User: The target is a TRASH domain-containing protein from Archaea: MTNEKANQDLKMPNPDIQEILADFSHFYILLMLNEKALHGYGLMKKYEKRTGKKLSPGTLYPFLQELEEKKIVTQKQEDIGKKRKIVYSLTKKGEQFSDQLFKRFAAITVSALGSSLKVCASCGARVLDGAHHEEVNGTTLTFCCVHCAKAFKQSL

The starting design is a 90-residue minibinder: DQESLILLILLVVFGVFGAVLWAELRKKDPSDFTSKDYKEYIKKVRPEIKKTFKRIRKFVKGLGDEELMRLVDRLERRFMKALDEEIEKQ

A model of the two together, with the target as the first chain:
Amino acid sequence: MTNEKANQDLKMPNPDIQEILADFSHFYILLMLNEKALHGYGLMKKYEKRTGKKLSPGTLYPFLQELEEKKIVTQKQEDIGKKRKIVYSLTKKGEQFSDQLFKRFAAITVSALGSSLKVCASCGARVLDGAHHEEVNGTTLTFCCVHCAKAFKQSL
Amino acid sequence: DQESLILLILLVVFGVFGAVLWAELRKKDPSDFTSKDYKEYIKKVRPEIKKTFKRIRKFVKGLGDEELMRLVDRLERRFMKALDEEIEKQ
Repeated sequence: MTNEKANQDLKMPNPDIQEILADFSHFYILLMLNEKALHGYGLMKKYEKRTGKKLSPGTLYPFLQELEEKKIVTQKQEDIGKKRKIVYSLTKKGEQFSDQLFKRFAAITVSALGSSLKVCASCGARVLDGAHHEEVNGTTLTFCCVHCAKAFKQSL
Repeated sequence: DQESLILLILLVVFGVFGAVLWAELRKKDPSDFTSKDYKEYIKKVRPEIKKTFKRIRKFVKGLGDEELMRLVDRLERRFMKALDEEIEKQ
């Protein structure tokens, strides 16, 4: 979602940045499993829906295999529609690991970004890219777009 | 613009955490991770973040925008401080 605009701004000169962004998938696979147990196609489909980028089986399954070997993830067969599929879920230890890992990541990013992590004053959506700032009654407010700012000012 | 750069920096930092995570999973069972293990993980992330900021700075220099360069420098300082604080507090 937000990835496409950033890619446009940053694609031109640096393949190293693209390589780093390719590693994004490992953390995101853990994030998706922390939300819900999913089969492999479900993980790939949800990743594509949320990021706009395809998650290859060659990236997904070796990572899932490593997580299973480390007892972070478990698998079992379940009926999904008319077929039995392998569903992956976090173990209790996997839930603890993921919670601790994401807690530390969140603490570092919130501390470093501070006021740059803003929420739209009108709709409450988190604003990371394309934020619109307006002063309202002497206070600078953050909006996700000009339409949210207009709606907010009209509701006053 | 500044918000696009902040988003890129966040995504790249997230990617570095993922890359270091993948490397660390091969060394020790995460189920046995203690506060010391999470501290060591963050210590390994720190130099990779610093390398990443060098790459981002090179890219932004090519854009010729002094305000974006100042933003990169400020965010690097803040990220390094935040990483150090997280290491100390573990």

How does it sit on the target?

Reply: All structures here, and the effect of every swap, are computed predictions rather than measurements. The binder has three helices. Helix 1 lays F14 and F17 against target F27 and F105. Helix 2 sets Y38 against target F97, Q100 and R104, while helix 3 follows target R104, I108, A112 and L113.

User: Binder I6 in helix 1 touches target S116, and Y38 sits as described. Is I6Y+Y38W predicted to be the better binder?

Reply: No, it is predicted comparable, so the start remains the current lead. Y6 adds target L113 and a hydrogen bond to S116, and W38 adds target L101. Contacts lost at binder L21 and F33 may offset these gains.

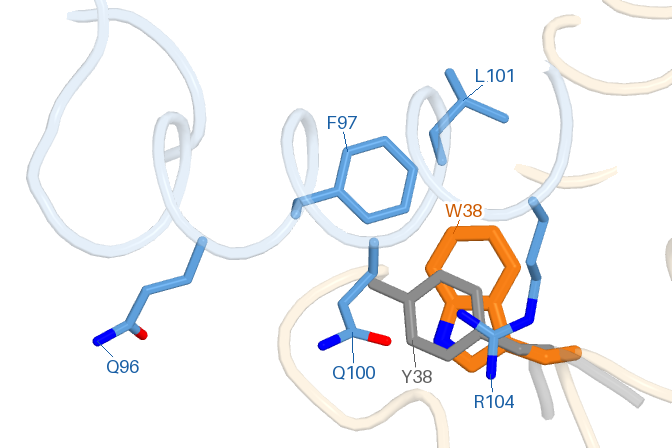
Y38W beside target F97, Q100, L101 and R104, with the old side chain gray, the new one orange and target residues blue. Dashes in these pictures mark polar contacts in a single prediction; a bond that most other predictions lack is treated as absent in the text.

User: Binder F14 contacts target F24, F27, Y28 and F105; F17 contacts target F27, F105 and I108. Is F14W+F17N expected to enhance or reduce affinity?

Reply: It is expected to reduce it. The variant has no reliable placement. Tryptophan may crowd this aromatic patch, or asparagine may cover it poorly.

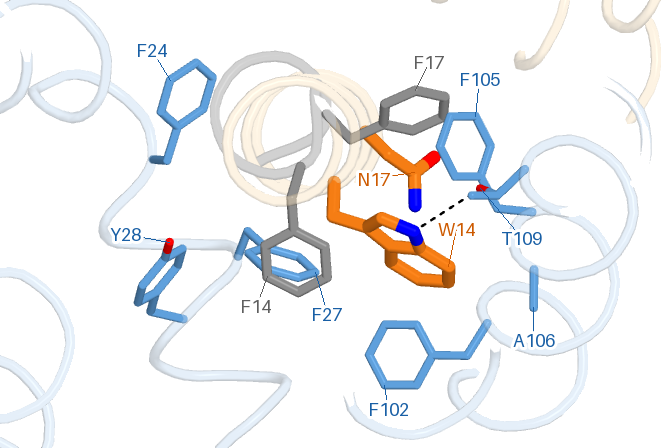
F14W+F17N among target F24, F27, Y28 and F105.

User: Binder F59 in helix 2 grazes target D9, and F79 in helix 3 rests on target I108, T109, A112 and L113. Does F59L+F79R retain, exceed or fall short of the current lead's predicted binding?

Reply: It falls far short, and its pose is uncertain. A charge on that mostly hydrophobic surface is a plausible cause, though F59L may contribute.

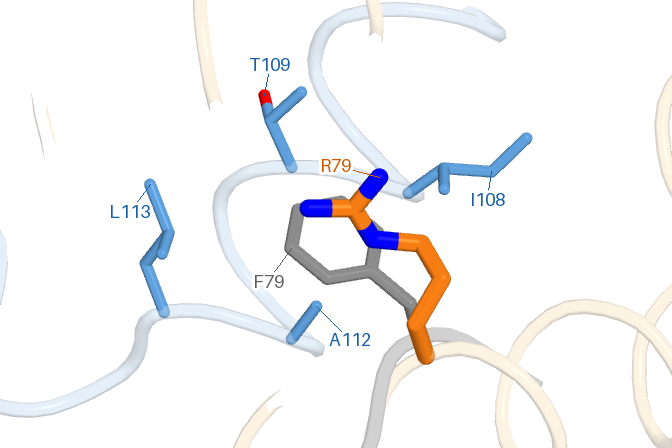
F79R laid onto the earlier design's pose, with target I108, T109, A112 and L113.

User: Binder L83 in helix 3 touches target I108, and the terminal Q90 touches target R104. Does L83I+Q90W strengthen the modelled hold?

Reply: No, predicted binding stays roughly where it was. Both positions keep their partners, suggesting some tolerance for shape there. Neither swap is kept.

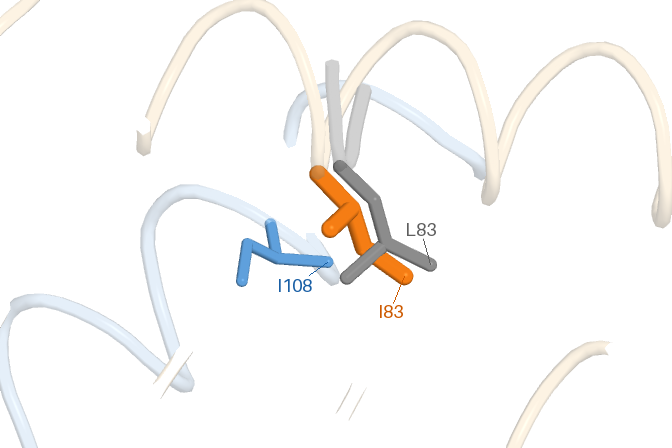
L83I next to target I108.

User: Binder L8 in helix 1 brushes target I17, while E86 in helix 3 lies against target R104 and I108. Is L8I+E86S predicted to bind better?

Reply: No, it is predicted worse, with no dependable pose. Serine lacks glutamate's reach and negative charge, which could matter beside target R104.

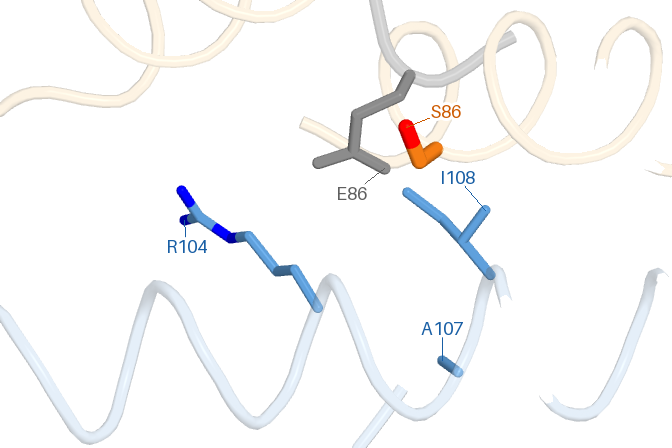
E86S near target R104, A107 and I108.

User: Binder E3 in helix 1 has no steady partner, and L8 only skims target I17. Should E3M+L8F raise or lower expected affinity?

Reply: Neither is expected, and the start stays the current lead. M3 reaches target R126, and F8 meets target L10 and I17, but the added contacts bring no clear benefit.

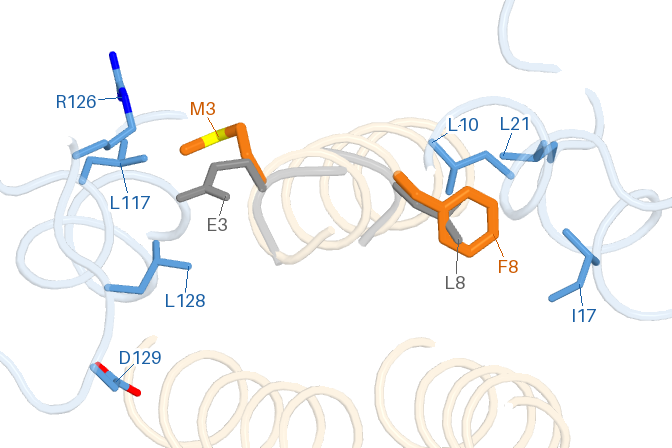
E3M+L8F with target L10, I17 and R126.

User: Binder F17 sits on target F27, F105 and I108, Y38 on target F97, Q100 and R104, and Y41 on target L101. How does F17S+Y38P+Y41V compare with the current lead?

Reply: Its predicted binding falls short, and its placement is unresolved. Three aromatic rings disappear and proline may disturb helix 2, so no single swap can take the blame.

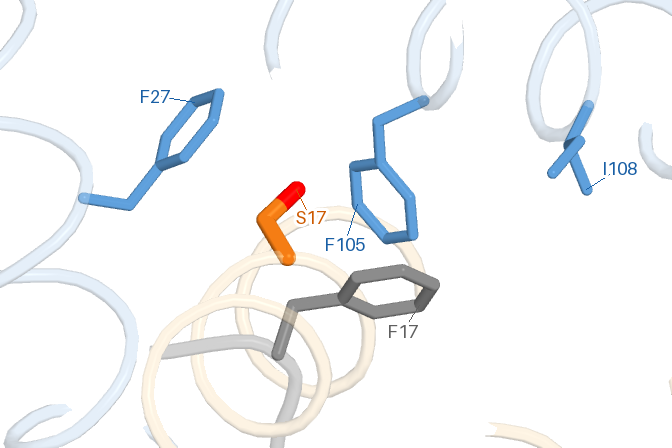
F17S facing target F27, F105 and I108.

User: Binder L7 in helix 1 has no stable contact, F17 lies on the target's aromatic patch, and E86 meets target R104 and I108. Does L7V+F17M+E86I tighten the predicted grip?

Reply: No, modelled binding gets weaker, without a trustworthy pose. Even hydrophobic replacements may not make up for the ring at 17 or the charge at 86, although this step cannot separate them.

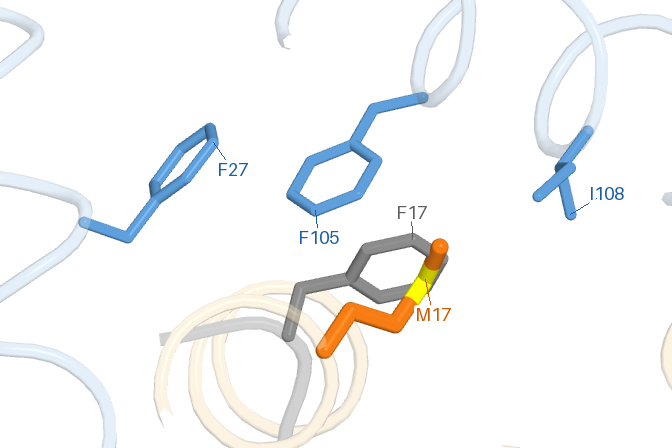
F17M alongside target F27, F105 and I108.

User: In helix 1, binder L7 lacks a steady partner and R26 grazes target E66. Binder F79 covers target I108, T109, A112 and L113. Is L7E+R26K+F79Y predicted to be the better binder?

Reply: Yes, it is predicted better and becomes the current lead. Y79 keeps target I108, A112 and L113 but loses T109. E7 has no steady contact, and K26 only brushes target E66 and K70. These contacts do not explain the gain.

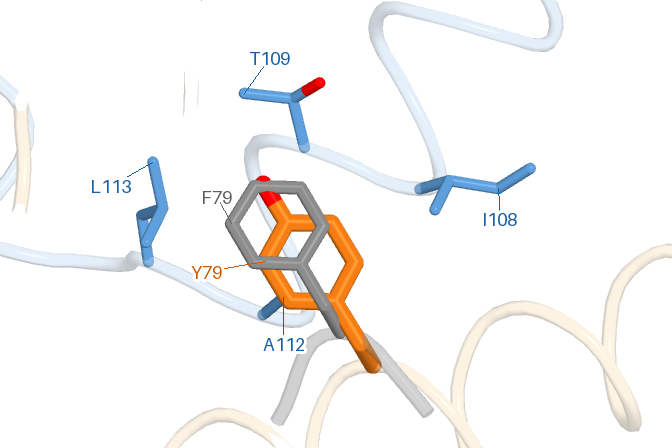
F79Y with target I108, T109, A112 and L113.

User: In helix 1, binder L11 now skims target L21, and W22 lies on target H26, F63 and E66. Binder K89 in helix 3 has no regular partner. Is L11F+W22Y+K89H expected to enhance or reduce affinity?

Reply: It is expected to reduce it. F11 contacts target L21, F24 and K53, while Y22 loses target E66 and H89 stays free. Binder F17 and P30 also lose contacts, so the swaps may shift how the binder sits.

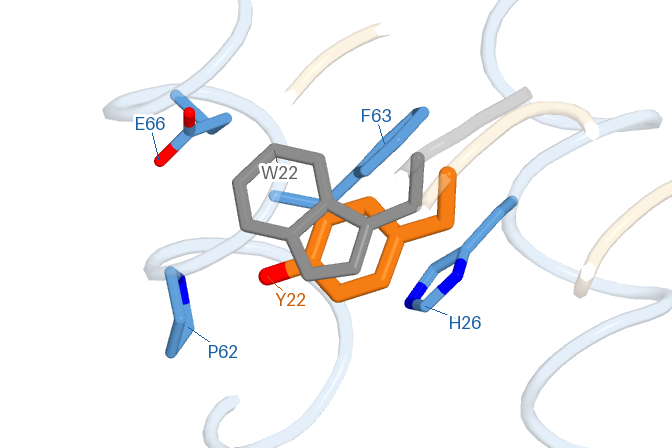
W22Y near target H26, F63 and E66.

User: Binder L11 lightly touches target L21, and F14 nestles among target F24, F27, Y28 and F105. Does L11M+F14Q match, exceed or trail the current lead's predicted binding?

Reply: It exceeds it, and both swaps carry forward. M11 settles against target L21 and F24, Q14 keeps target F24 and F105, and binder E3 gains a salt bridge to target R126. Flexible methionine and a slimmer residue at 14 may together let helix 1 seat better.

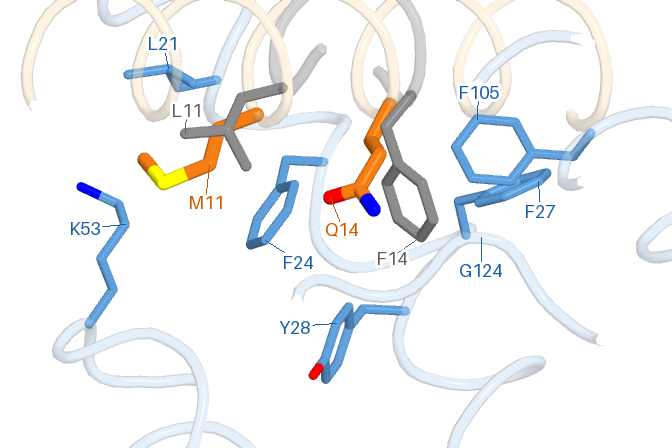
L11M+F14Q amid target L21, F24, F27 and F105.

User: Binder loop residue D29 grazes target K70 and K93, and E86 rests against target R104 and I108. Does D29Y+E86R strengthen the modelled hold?

Reply: No, predicted binding gets far weaker, and no clear pose emerges. Arginine may repel target R104, and removing D29 also takes a negative charge from near two target lysines.

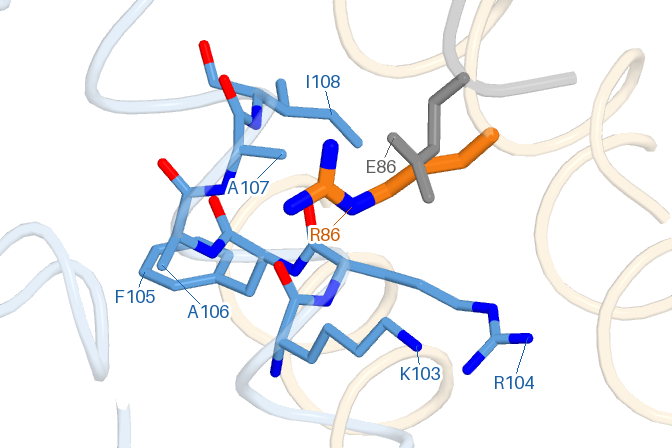
E86R laid onto the earlier design's pose, with target K103, R104 and I108.

User: Binder W22 contacts target H26, F63 and E66, and L83 contacts target I108. Is W22K+L83F predicted to bind better?

Reply: Yes, it is predicted better, making it the current lead. K22 only brushes target D23 and H26, while F83 stays on target I108. Lysine may suit the nearby acidic residues, or the larger ring at 83 may improve packing; either swap could be responsible.

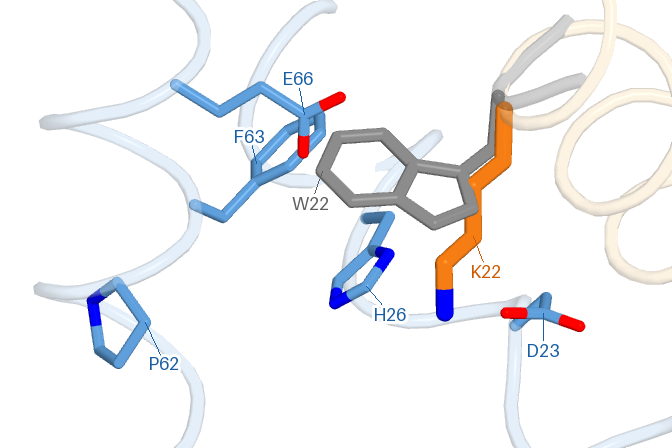
W22K beside target D23, H26, F63 and E66.

User: Binder D1 now makes a backbone hydrogen bond with target N7, and L63 in helix 2 touches target M1, D9 and L10. Is D1G+L63R expected to raise or lower affinity?

Reply: Neither is expected, so the current lead stands. Both positions lose their steady contacts, suggesting that these touches on the target's N-terminal end contribute little.

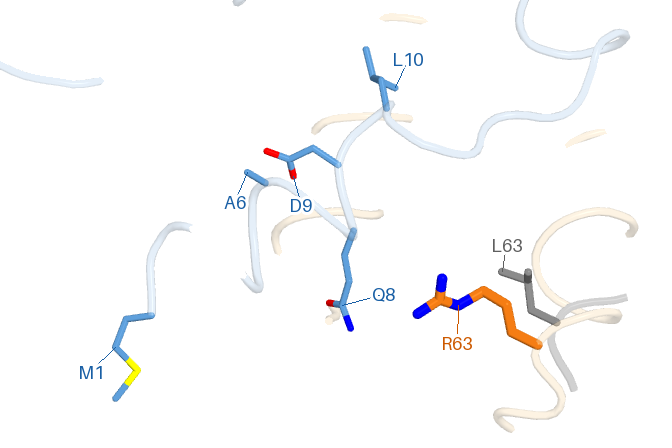
L63R near target M1, D9 and L10.

User: Binder L10 in helix 1 rests on target L113 and R126, and Y38 on target F97, Q100 and R104. Does L10V+Y38W retain, exceed or fall short of the current lead's predicted binding?

Reply: It falls short. V10 merely grazes target F105, L113 and G124, and binder Y79 loses target L113. W38 again adds target L101. Since Y38W appeared earlier in a comparable variant, the shorter valine is the likelier cause, though it is not isolated.

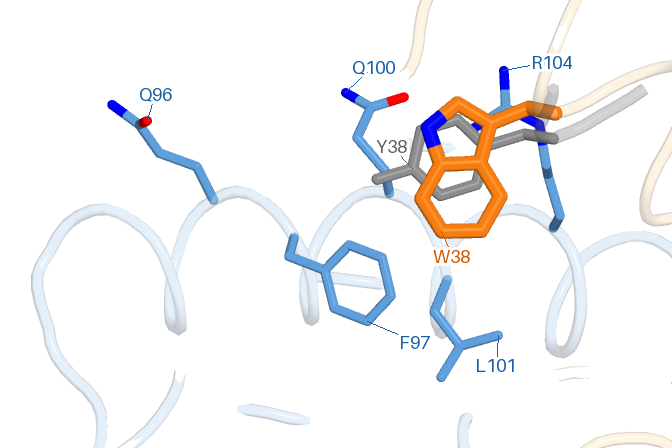
Y38W against target F97, Q100, L101 and R104.

User: In helix 1, binder L5 touches target L10, and Q14 now meets target F24, F27 and F105. Does L5Y+Q14N strengthen the predicted hold?

Reply: No, modelled binding stays about level, and neither swap is kept. Y5 has no steady partner, while N14 retains target F24 and F105, so a shorter amide seems tolerated.

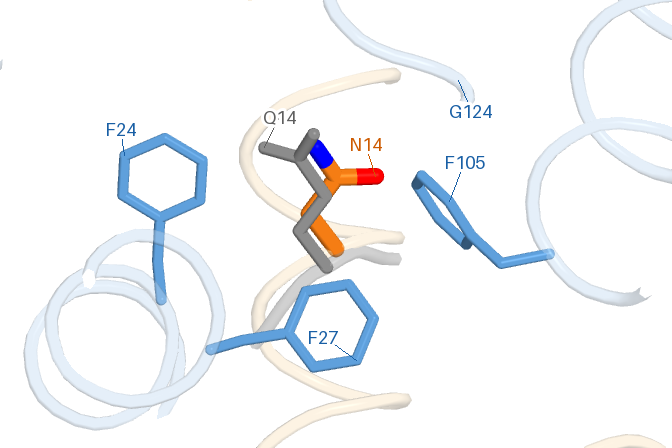
Q14N with target F24, F27 and F105.

User: Which design comes out best overall?

Reply: The one carrying L7E+L11M+F14Q+W22K+R26K+F79Y+L83F, which has a confidently modelled interface and is predicted to bind far better than the start: DQESLIELILMVVQGVFGAVLKAELKKKDPSDFTSKDYKEYIKKVRPEIKKTFKRIRKFVKGLGDEELMRLVDRLERRYMKAFDEEIEKQ

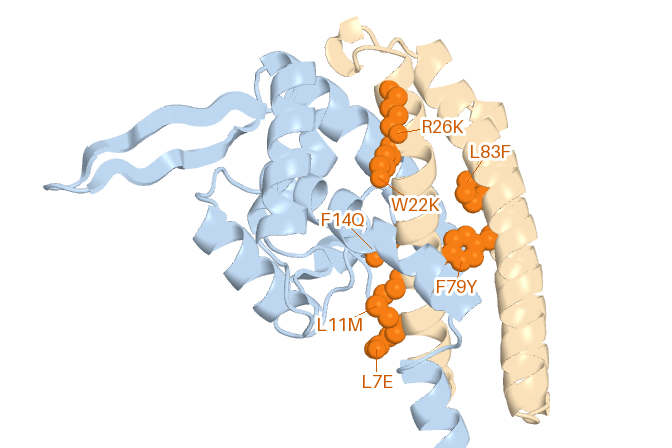
The whole final complex, with the target pale blue, the binder pale orange and side chains that differ from the start as orange spheres.

User: What does this target want from a binder?

Reply: The predictions favor hydrophobic cover for target I108, A112 and L113, supplied by binder L10 and aromatic rings at 79 and 83. They also favor keeping binder F17 against target F27 and F105, an aromatic residue at 38 by target F97, and acidic E86 beside target R104. In the best design, binder E3 and E7 both form salt bridges with target R126.

Larger is not always favored: methionine at binder position 11, an amide at 14 and lysine at 22 all feature in that design. Variants that replace F17 or E86, put arginine at 79 or proline at 38, or shorten binder L10 are all predicted worse. Every step combines swaps, so these preferences for single positions remain inferences.